# A nanobody against the sulfur carrier subunit of molybdopterin synthase

Our target was the sulfur carrier subunit of bacterial molybdopterin synthase, a small protein that supplies sulfur for making the molybdenum cofactor. The site of interest spanned several strands and the loops and helices around them.

Target sequence: MKVTFRAFADLREIIGAREKDLSLPEGETVGGLLKGLCEAHSGLERKIFDAPGRIKPFIIVLKNGRSINSLQNLDTVIDEGDVIALFPPIAGG

Starting nanobody: EVQLVESGGGVVQPGGSLRLSCAASGFTIGDDIMYWYRQAAGIERELIAYILWDDTIEYVDSVKGRFTISRDNSENTMYLQMNSLRAEDTGLYYCARLNILRAMDGEDDDEFYHWGQGTLVTVSS

This is the structural model for those sequences.
């Protein structure tokens, strides 16, 4: 299935792009997507996780504009054509 | 013009309470991501809480259970209720806004964020 991933702020440097088009297995979750990105991009895991399976409290993950905290968190299932966005905390102005 | 104006800071004894306000103009507070930060002297600005348009709320562990963020969309104002204050809570408290539409359009500079000027909280005996 095709999914769009968007990175913001300093995550763009780690990922090397503002946006990636991803092909994911049917039934993939947000957790699985993030794990795959961390495997592909050195330094990403340290930026977004504070423990295995635990996203840092100020990393915001959206599925189609909705926070996964209002869904099933990392177990949130991704569907065809979904947009997953990842926002880091502000580094200060 | 976007403006954020914090108020409600003051001097309070340990264990006391304060309620901070962040009055917003130039945008609708319920459409964006809103944050509370604080900065003690000689330390980097620290994010302490945020609230999303869908009422998702998060806190850092050091304030969980003591601070409560809330929003009144009819007054275009965000609040931070601070209870059980400690000396280490002393600092300048800022609200901040992430313009989500701007961020989604691919702008990645400081225009995505707007900051208030801060309100001072002093916790001392």
């Amino acid at each position: 299935m095709k999914v769009t991933f968007r990175a913001f702020a300093d995550l763009r440097e780690i990922i090397g792009a503002r946006e990636k088009d991803l092909s994911l297995p049917e039934g993939e979750t947000v957790g699985g997507l993030l794990k795959g990105l961390c495997e592909a991009h050195s330094g990403l895991e340290r930026k977004i996780f504070d423990a295995p399976g635990r996203i840092k409290p100020f990393i915001i993950v959206l599925k189609n504009g909705r926070s996964i905290n209002s869904l099933q968190n990392l177990d949130t299932v991704i569907d065809e054509g979904d947009v997953i966005a990842l926002f880091p905390p502000i580094a200060g102005g | 013009e976007v403006q954020l104006v914090e108020s409600g800071g003051g001097v309070v004894q340990p264990g006391g309470s304060l309620r901070l306000s962040c009055a917003a103009s130039g945008f609708t507070i319920g459409d964006d991501i809103m944050y509370w930060y604080r900065q003690a002297a000689g330390i980097e600005r620290e994010l302490i809480a945020y609230i999303l348009w869908d009422d998702t709320i998060e806190y850092v562990d050091s304030v969980k259970g003591r601070f409560t963020i809330s929003r009144d969309n009819s007054e275009n104002t965000m609040y931070l209720q601070m209870n059980s204050l400690r000396a280490e809570d002393t600092g300048l408290y800022y609200c901040a806004r992430l313009n989500i539409l701007r961020a989604m359009d691919g702008e990645d500079d400081d225009e995505f964020y707007h900051w208030g000027q801060g309100t001072l909280v002093t916790v001392s005996s």

On the target, Phe8, Ile60, Leu62, Val83, Ala85 and Phe87 formed a nonpolar surface across the strands, and the loops added Pro57, Phe58, Pro89 and Ile90. Arg6, Arg12, Arg18 and Arg66 supplied positive charge. Numbering ran sequentially along each chain, without an antibody scheme.

Every structure and every change in binding here was computed rather than measured. Each variant was built on, and compared with, the best design so far, which we will call the parent.

## 1. Tyr50Met + Thr56Tyr + Glu58Phe

These mutations made the nanobody's CDR2 more hydrophobic. The starting design had no reliable placement on the target, so the old residues had no assignable contacts. The prediction was essentially unchanged, and the parent stayed. The added nonpolar surface did not produce a defined complex.

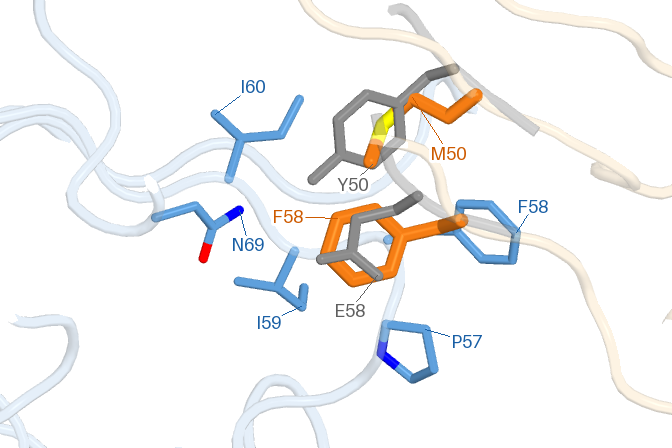
Tyr50Met and Glu58Phe near target Pro57, Phe58 and Ile60, with old side chains in gray, new ones in orange and target residues in blue. Only one of the repeated predictions is pictured each time, with dashes for its possible hydrogen bonds; a bond that most other predictions lack is treated as absent in the text.

## 2. Glu58Gln + Ala103Phe

Here a CDR2 acid became an amide and a small CDR3 residue became aromatic; neither had known partners. The variant came out level in the prediction and was dropped. Its position on the target remained uncertain.

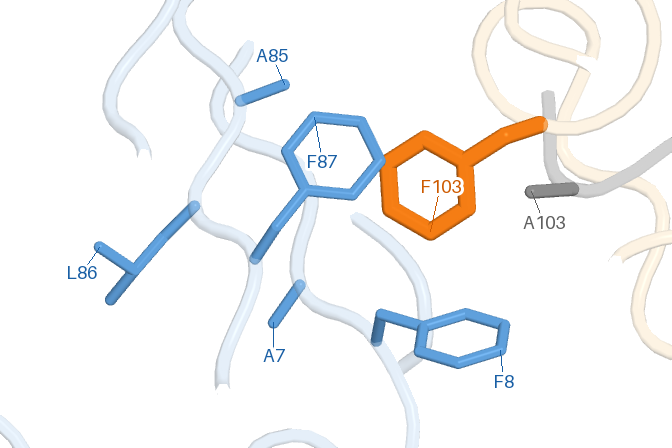
Ala103Phe beside target Phe8, Ala85 and Phe87.

## 3. Glu58Gln + Gly106Ser

The same amide was paired with a serine in place of a flexible CDR3 glycine, with no contacts to go on. The modelled interaction held steady, as did the parent. No clear binding mode emerged.

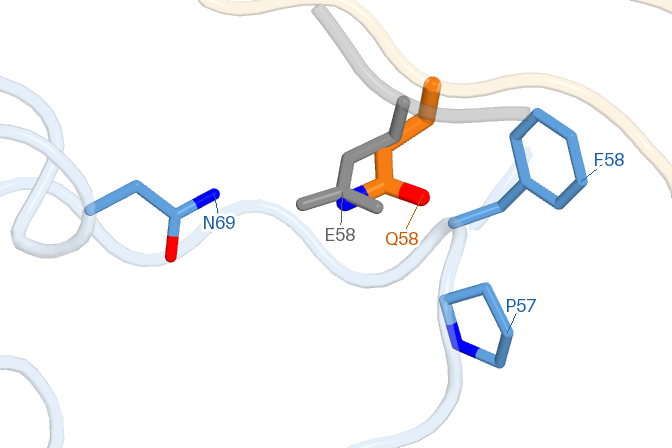
Glu58Gln near target Pro57, Phe58 and Asn69.

## 4. Glu58Gln + Tyr113Val

This time Glu58Gln accompanied the removal of a CDR3 ring whose partners were unknown. The pair was neutral in silico and was not kept. Without a dependable complex, we could say little about the valine.

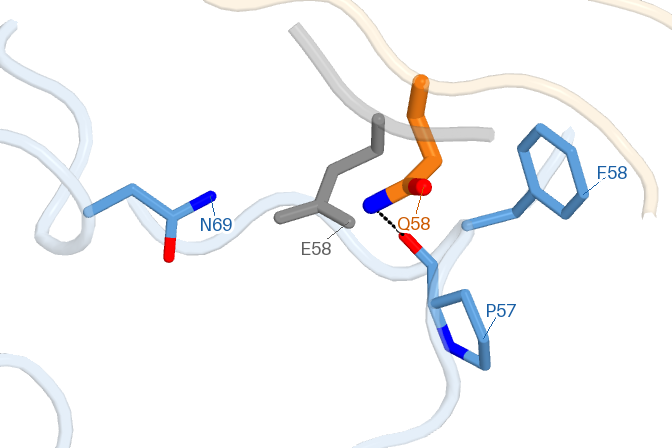
Glu58Gln with target Pro57, Phe58 and Asn69.

## 5. Met104Leu + Glu107Asp + Tyr113His

In CDR3, a flexible side chain became branched, an acid shorter and a ring smaller, all at positions without assigned contacts. Expected binding stayed about the same, so the parent remained. The model could not settle on an interface.

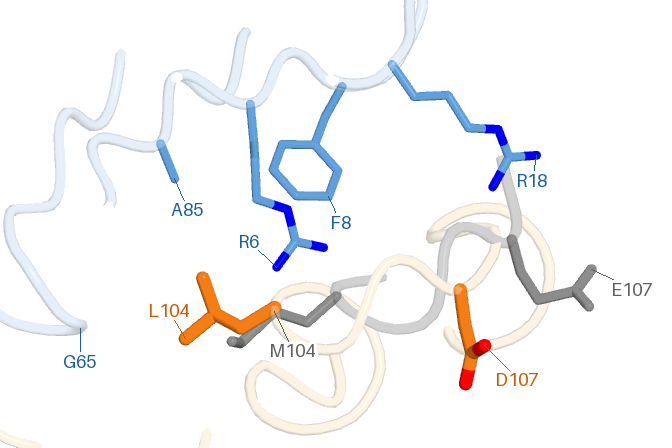
Met104Leu and Glu107Asp near target Arg6, Arg18, Gly65 and Ala85.

## 6. Ala103Phe + Asp110Thr

These mutations added a ring to CDR3 and removed a negative charge, replacing residues with no established partners. The variant tied with the parent in the prediction and was set aside, its orientation unresolved.

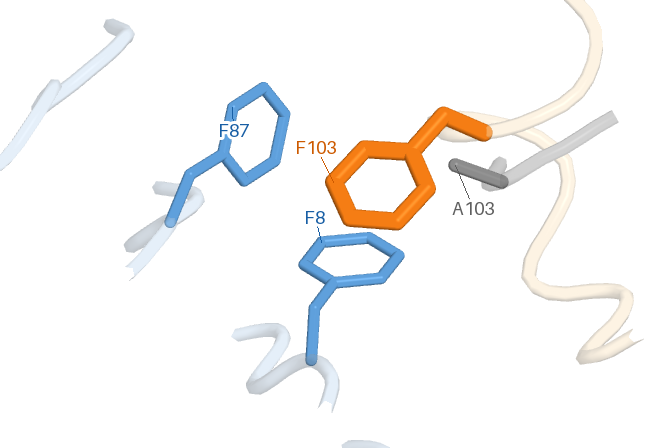
Ala103Phe with target Phe8 and Phe87.

## 7. Tyr35Phe + Asp108Glu

Tyr35 in CDR1 lost its hydroxyl, and Asp108 in CDR3 grew by a methylene; neither had defined contacts. Predicted binding hardly moved, and neither mutation was kept. These conservative swaps left the docking uncertain.

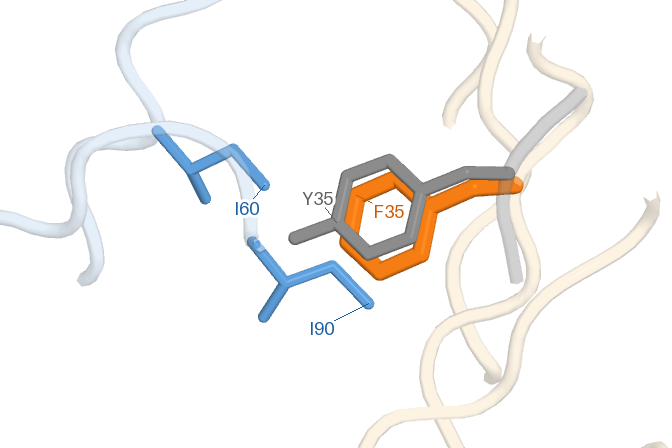
Tyr35Phe near target Ile60 and Ile90.

## 8. Ile100Leu + Tyr113His

This pair shifted an aliphatic branch and exchanged a phenol for an imidazole, at CDR3 positions with unknown neighbours. In silico it matched the parent, which stayed. There was no trustworthy interface to interpret.

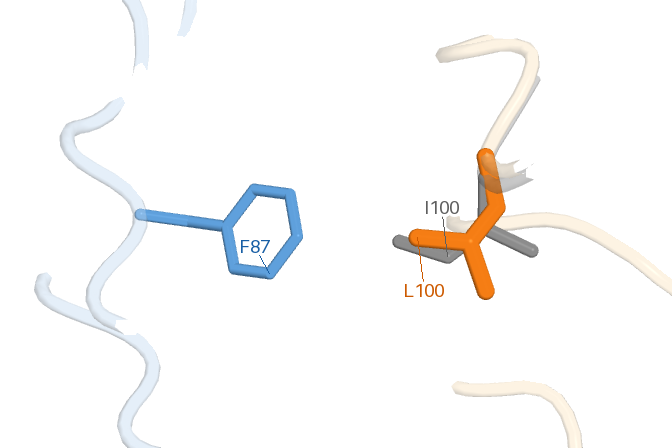
Ile100Leu beside target Phe87.

## 9. Gly106Ser + Asp108Asn

CDR3 gained a hydroxyl and lost a charge, at residues with no identifiable partners. The modelled interaction got neither stronger nor weaker, and the variant was dropped. With neither design reliably docked, the tie said little about these positions in a bound complex.

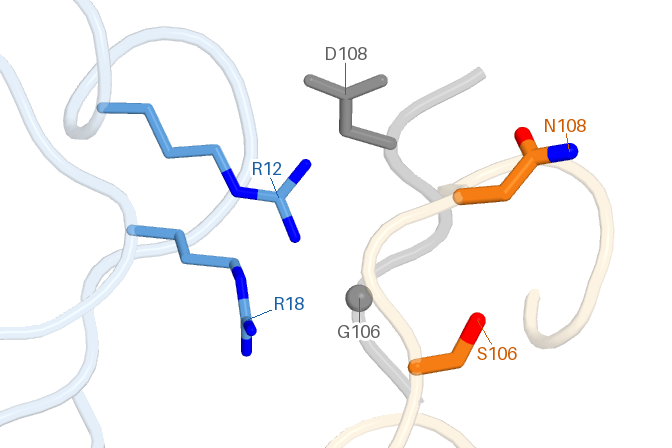
Gly106Ser and Asp108Asn near target Arg12 and Arg18.

## 10. Asp54Glu + Asp105Tyr

A CDR2 acid was lengthened and a CDR3 acid became aromatic; neither had assigned contacts. The variant came out ahead in the prediction and became the parent.

The model now placed the nanobody with confidence. Its Glu54 formed a salt bridge with target Arg66 and touched Ser70, while its Tyr105 lay against target Val83. The longer acid may have reached the arginine more easily, and a ring probably suited the nonpolar valine better than a carboxylate did. Because the mutations arrived together, neither could be credited alone.

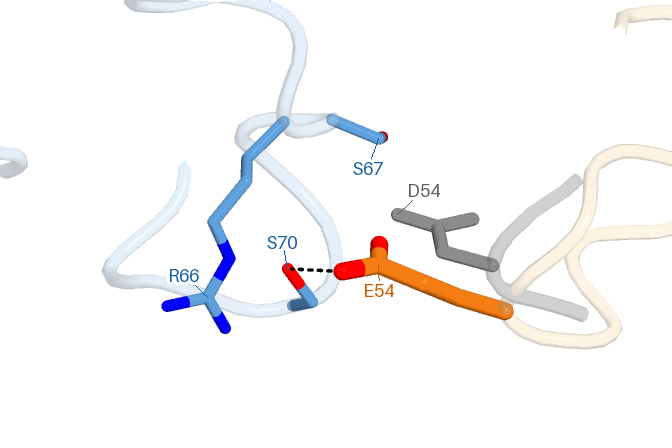
Asp54Glu with target Arg66, Ser67 and Ser70.

## 11. Tyr50His + Phe112Tyr + Tyr113Val

In the parent, CDR2's Tyr50 hydrogen-bonded to the backbone of target Pro57 and rested against Phe58 and Ile60. In CDR3, Phe112 touched target Phe8, and Tyr113 touched target Ile90. This variant was expected to be a stronger binder, and all three mutations were carried forward.

His50 kept the nonpolar contacts but lost the hydrogen bond, and Tyr112 and Val113 kept their predecessors' partners. Nanobody Tyr35 and Leu98 now also reached target Ile90. A closer fit around that isoleucine may have helped, though the individual contributions were not separated.

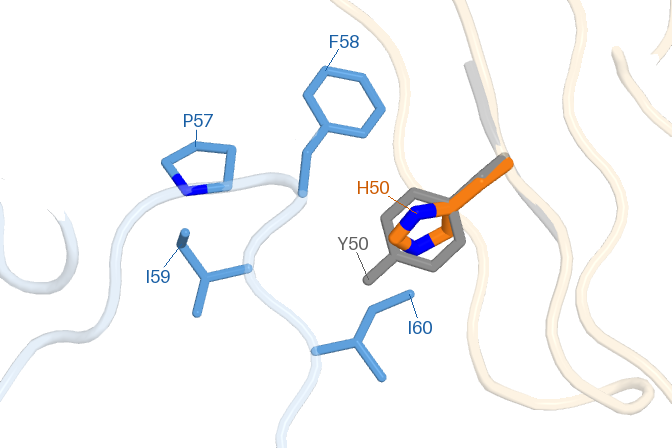
Tyr50His beside target Pro57, Phe58 and Ile60.

## 12. Thr56Ile + Glu58Trp

Both positions sat in CDR2, where Thr56 touched target Asn69 and the nanobody's Glu58 lay against the target's Phe58. The modelled interaction got stronger, giving us a new parent.

Ile56 stayed against target Asn69, and Trp58 covered target Pro57 as well as Phe58. Nanobody Leu52 gained contact with target Ile60, while nanobody Leu47 and Val60 lost touch with target Phe58. An indole plausibly suited the proline and phenyl rings better than an acid did, although Ile56 may have contributed too.

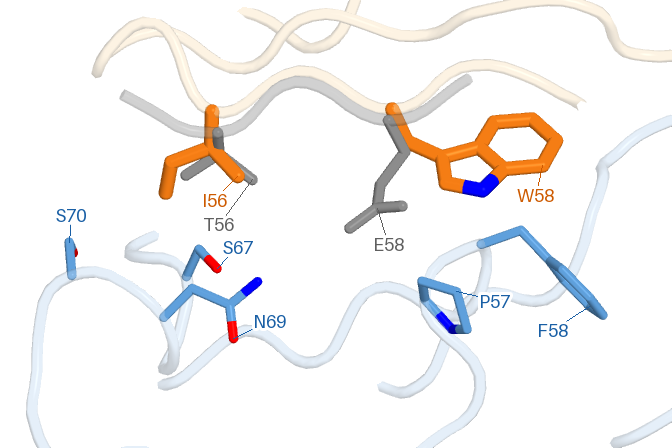
Glu58Trp and Thr56Ile near target Pro57, Phe58 and Asn69.

## 13. Trp58Tyr + Val113Trp

The CDR2 ring over target Pro57 and Phe58 became smaller, while the CDR3 side chain against target Ile90 became much larger. The pair outperformed the parent in silico and replaced it.

Both new residues kept those partners. Nanobody Tyr35 and Leu98 lost contact with target Ile90, and the backbone of nanobody Gly106 lost a hydrogen bond to target Arg18. The contacts alone did not explain the gain; perhaps the broad indole covered Ile90 more fully.

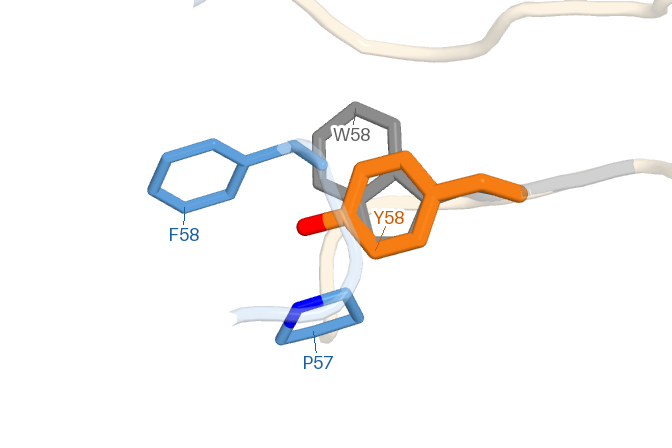
Trp58Tyr with target Pro57 and Phe58.

## 14. Tyr58Trp

Nanobody Tyr58, lying against target Pro57 and Phe58, was returned to tryptophan. The mutation was predicted to be advantageous and was kept.

Trp58 touched the same residues, probably with more surface, and the hydrogen bond from nanobody Gly106 to target Arg18 returned. This also untangled the previous pair. The new parent differed from variant 12 only by Val113Trp, so the predictions favored tryptophan over valine at 113, as well as over tyrosine at 58.

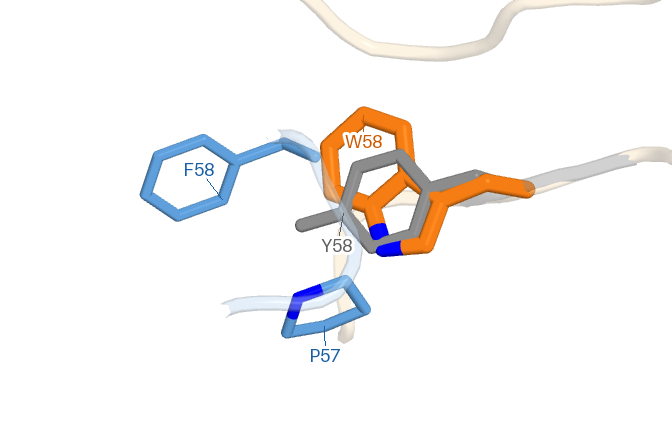
Tyr58Trp with target Pro57 and Phe58.

## 15. Tyr112Phe + Trp113Tyr

These mutations restored the starting residues where CDR3's Tyr112 met target Phe8 and Trp113 met target Ile90. The variant came out far behind in the prediction, and the parent stayed.

The new rings kept those partners, but other contacts shifted. Nanobody Asp108 lost its salt bridge to target Arg12 and its close packing with Arg18, while nanobody Asp109 paired with those arginines. The nanobody's Glu54 lost a hydrogen bond to target Ser70, and its Arg45 reached target Gly92. The smaller side chains may have let CDR3 settle less favorably, though neither could be singled out.

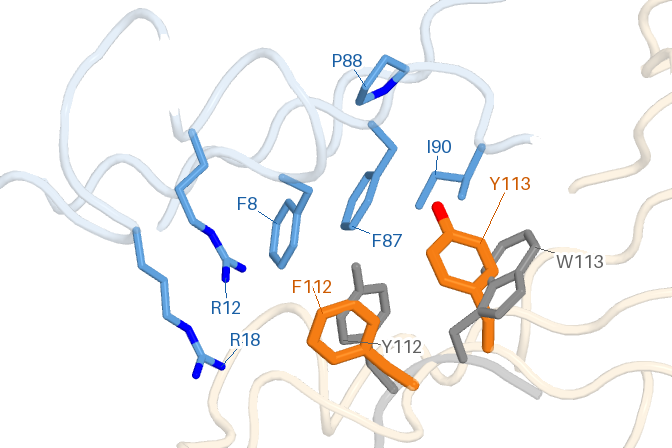
Tyr112Phe and Trp113Tyr near target Phe8, Arg12, Arg18 and Ile90.

## 16. Ile56Leu + Met104Ile + Asp109Trp

In CDR2, Ile56 touched target Asn69. In CDR3, Met104 nestled among target Leu62, Asn64, Gly65, Val83 and Ala85, with its backbone hydrogen-bonded to Arg6, while Asp109 had no steady partner. The variant was expected to be a much weaker binder and was discarded.

The model could no longer place the nanobody reliably. A shorter, beta-branched isoleucine may have fitted poorly where the flexible methionine had lain, but the bulky Trp109 or the reshaped Leu56 could also have been responsible.

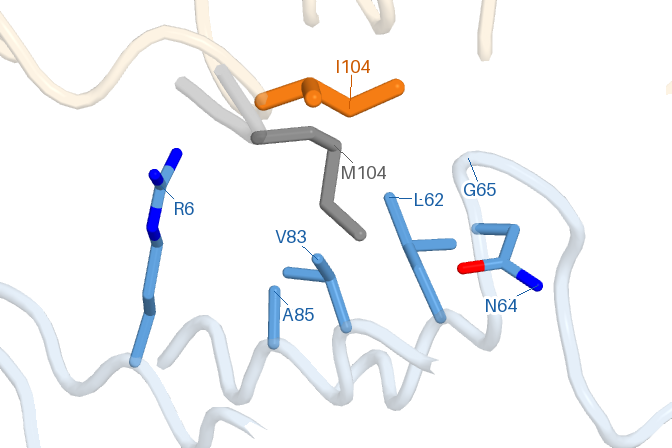
Met104Ile among target Arg6, Leu62, Gly65, Val83 and Ala85.

## 17. Leu98Asn

Leu98 in CDR3, which leaned on target Phe87, became a polar residue of similar size. The modelled interaction got far weaker, so leucine stayed.

Asn98 still touched Phe87, but an amide is costly to strip of water and probably gained little beside that ring. Elsewhere, nanobody Leu52, Ile100 and Gly106 lost their links to target Ile60, Gly65 and Arg18, respectively, while nanobody Arg45 met target Gly92. The disturbance thus appeared to spread across the interface.

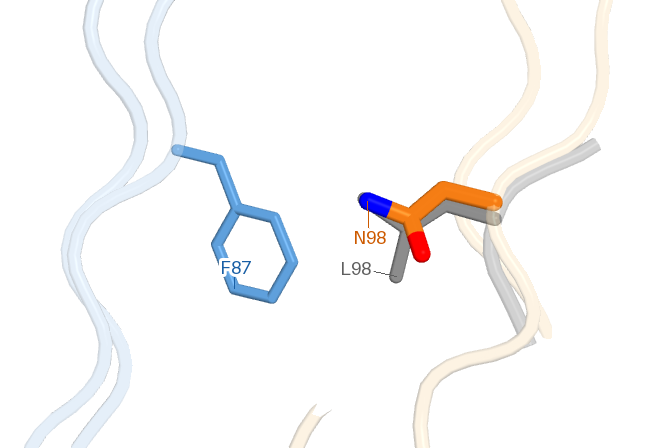
Leu98Asn beside target Phe87.

## 18. Asp108Asn

Asp108 in CDR3 formed salt bridges with target Arg12 and Arg18, and lay against the latter. Asparagine preserved its shape without its charge. The mutation was predicted to be severely damaging and was not kept.

Asn108 still touched Arg18 and made backbone-mediated hydrogen bonds with it, but the salt bridges were gone, suggesting that the charge mattered. The same mutation had passed unnoticed in variant 9, presumably because there was no settled interface to disrupt.

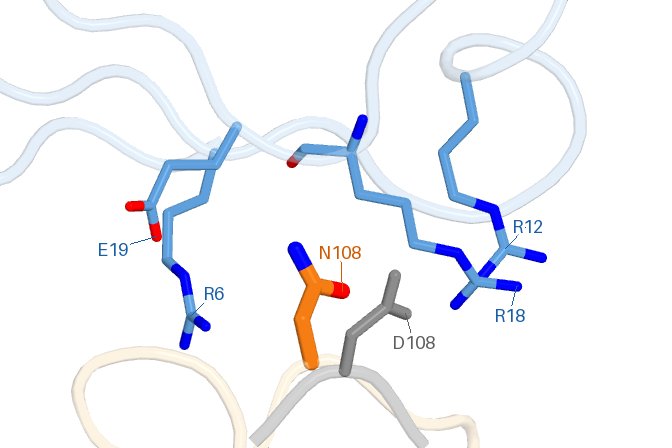
Asp108Asn near target Arg6, Arg12 and Arg18.

## 19. Ala103Ile + Asp108Ile

In CDR3, Ala103 sat against target Phe8 and Phe87 and hydrogen-bonded through its backbone to Arg6, while Asp108 paired with target Arg12 and Arg18. With isoleucine at both positions, the variant underperformed in silico, and the parent remained.

Ile103 kept target Arg6 and Phe8 but exchanged Phe87 for Leu62. Ile108 touched Arg18 without any salt bridge. Nanobody Arg45, Glu54 and Tyr112 gained contact with target Gly92, Ser70 and Phe87, respectively, and nanobody Leu52 left target Ile60. The missing charge was again a likely cost. The setback was smaller than with Asp108Asn, perhaps because nonpolar contact partly compensated, but the effect of Ala103Ile alone remained unknown.

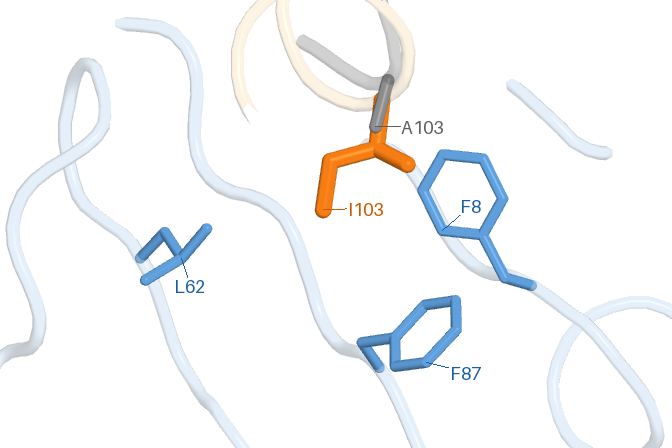
Ala103Ile with target Phe8, Leu62 and Phe87.

## The resulting design and the target's preferences

The best design was variant 14, which came out far ahead of the start in the prediction and had a confidently modelled interface. It carried Tyr50His + Asp54Glu + Thr56Ile + Glu58Trp + Asp105Tyr + Phe112Tyr + Tyr113Trp.

Final nanobody: EVQLVESGGGVVQPGGSLRLSCAASGFTIGDDIMYWYRQAAGIERELIAHILWEDIIWYVDSVKGRFTISRDNSENTMYLQMNSLRAEDTGLYYCARLNILRAMYGEDDDEYWHWGQGTLVTVSS

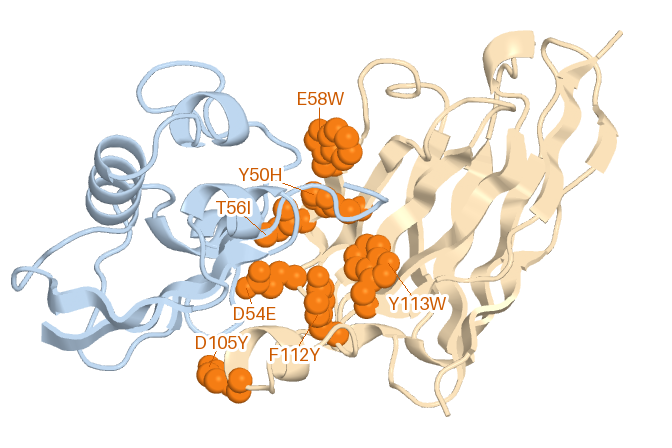
The whole final complex, with the target in pale blue, the nanobody in pale orange and the side chains that differ from the start as orange spheres.

So what did this target want? The predictions favored a CDR3 that laid nonpolar side chains across the target's strands: Leu98 on Phe87, Ile100 on Leu62, Ala103 against Phe8 and Phe87, and Met104 among Leu62, Val83 and Ala85. Of these, only Leu98 was tested alone. The loop's backbone hydrogen-bonded to target Arg6 and Arg18, and a negative charge was strongly favored at nanobody position 108, facing target Arg12 and Arg18.

Around that core, the predictions favored tryptophan at nanobody position 58, over target Pro57 and Phe58, and at 113, over target Ile90. His50, Glu54, Ile56, Tyr105 and Tyr112 were supported only as members of groups. Among them, Glu54 and Tyr105 together brought the first defined complex, although Glu54 ended up hydrogen-bonded to target Ser70 and the Ser67 backbone instead of paired with Arg66.

The predictions argued against a polar amide at nanobody position 98, a neutral residue at 108, and a joint return to the smaller starting side chains at 112 and 113. They also disfavored combining Ile56Leu, Met104Ile and Asp109Trp, which left the flexible methionine as the better-supported choice at 104.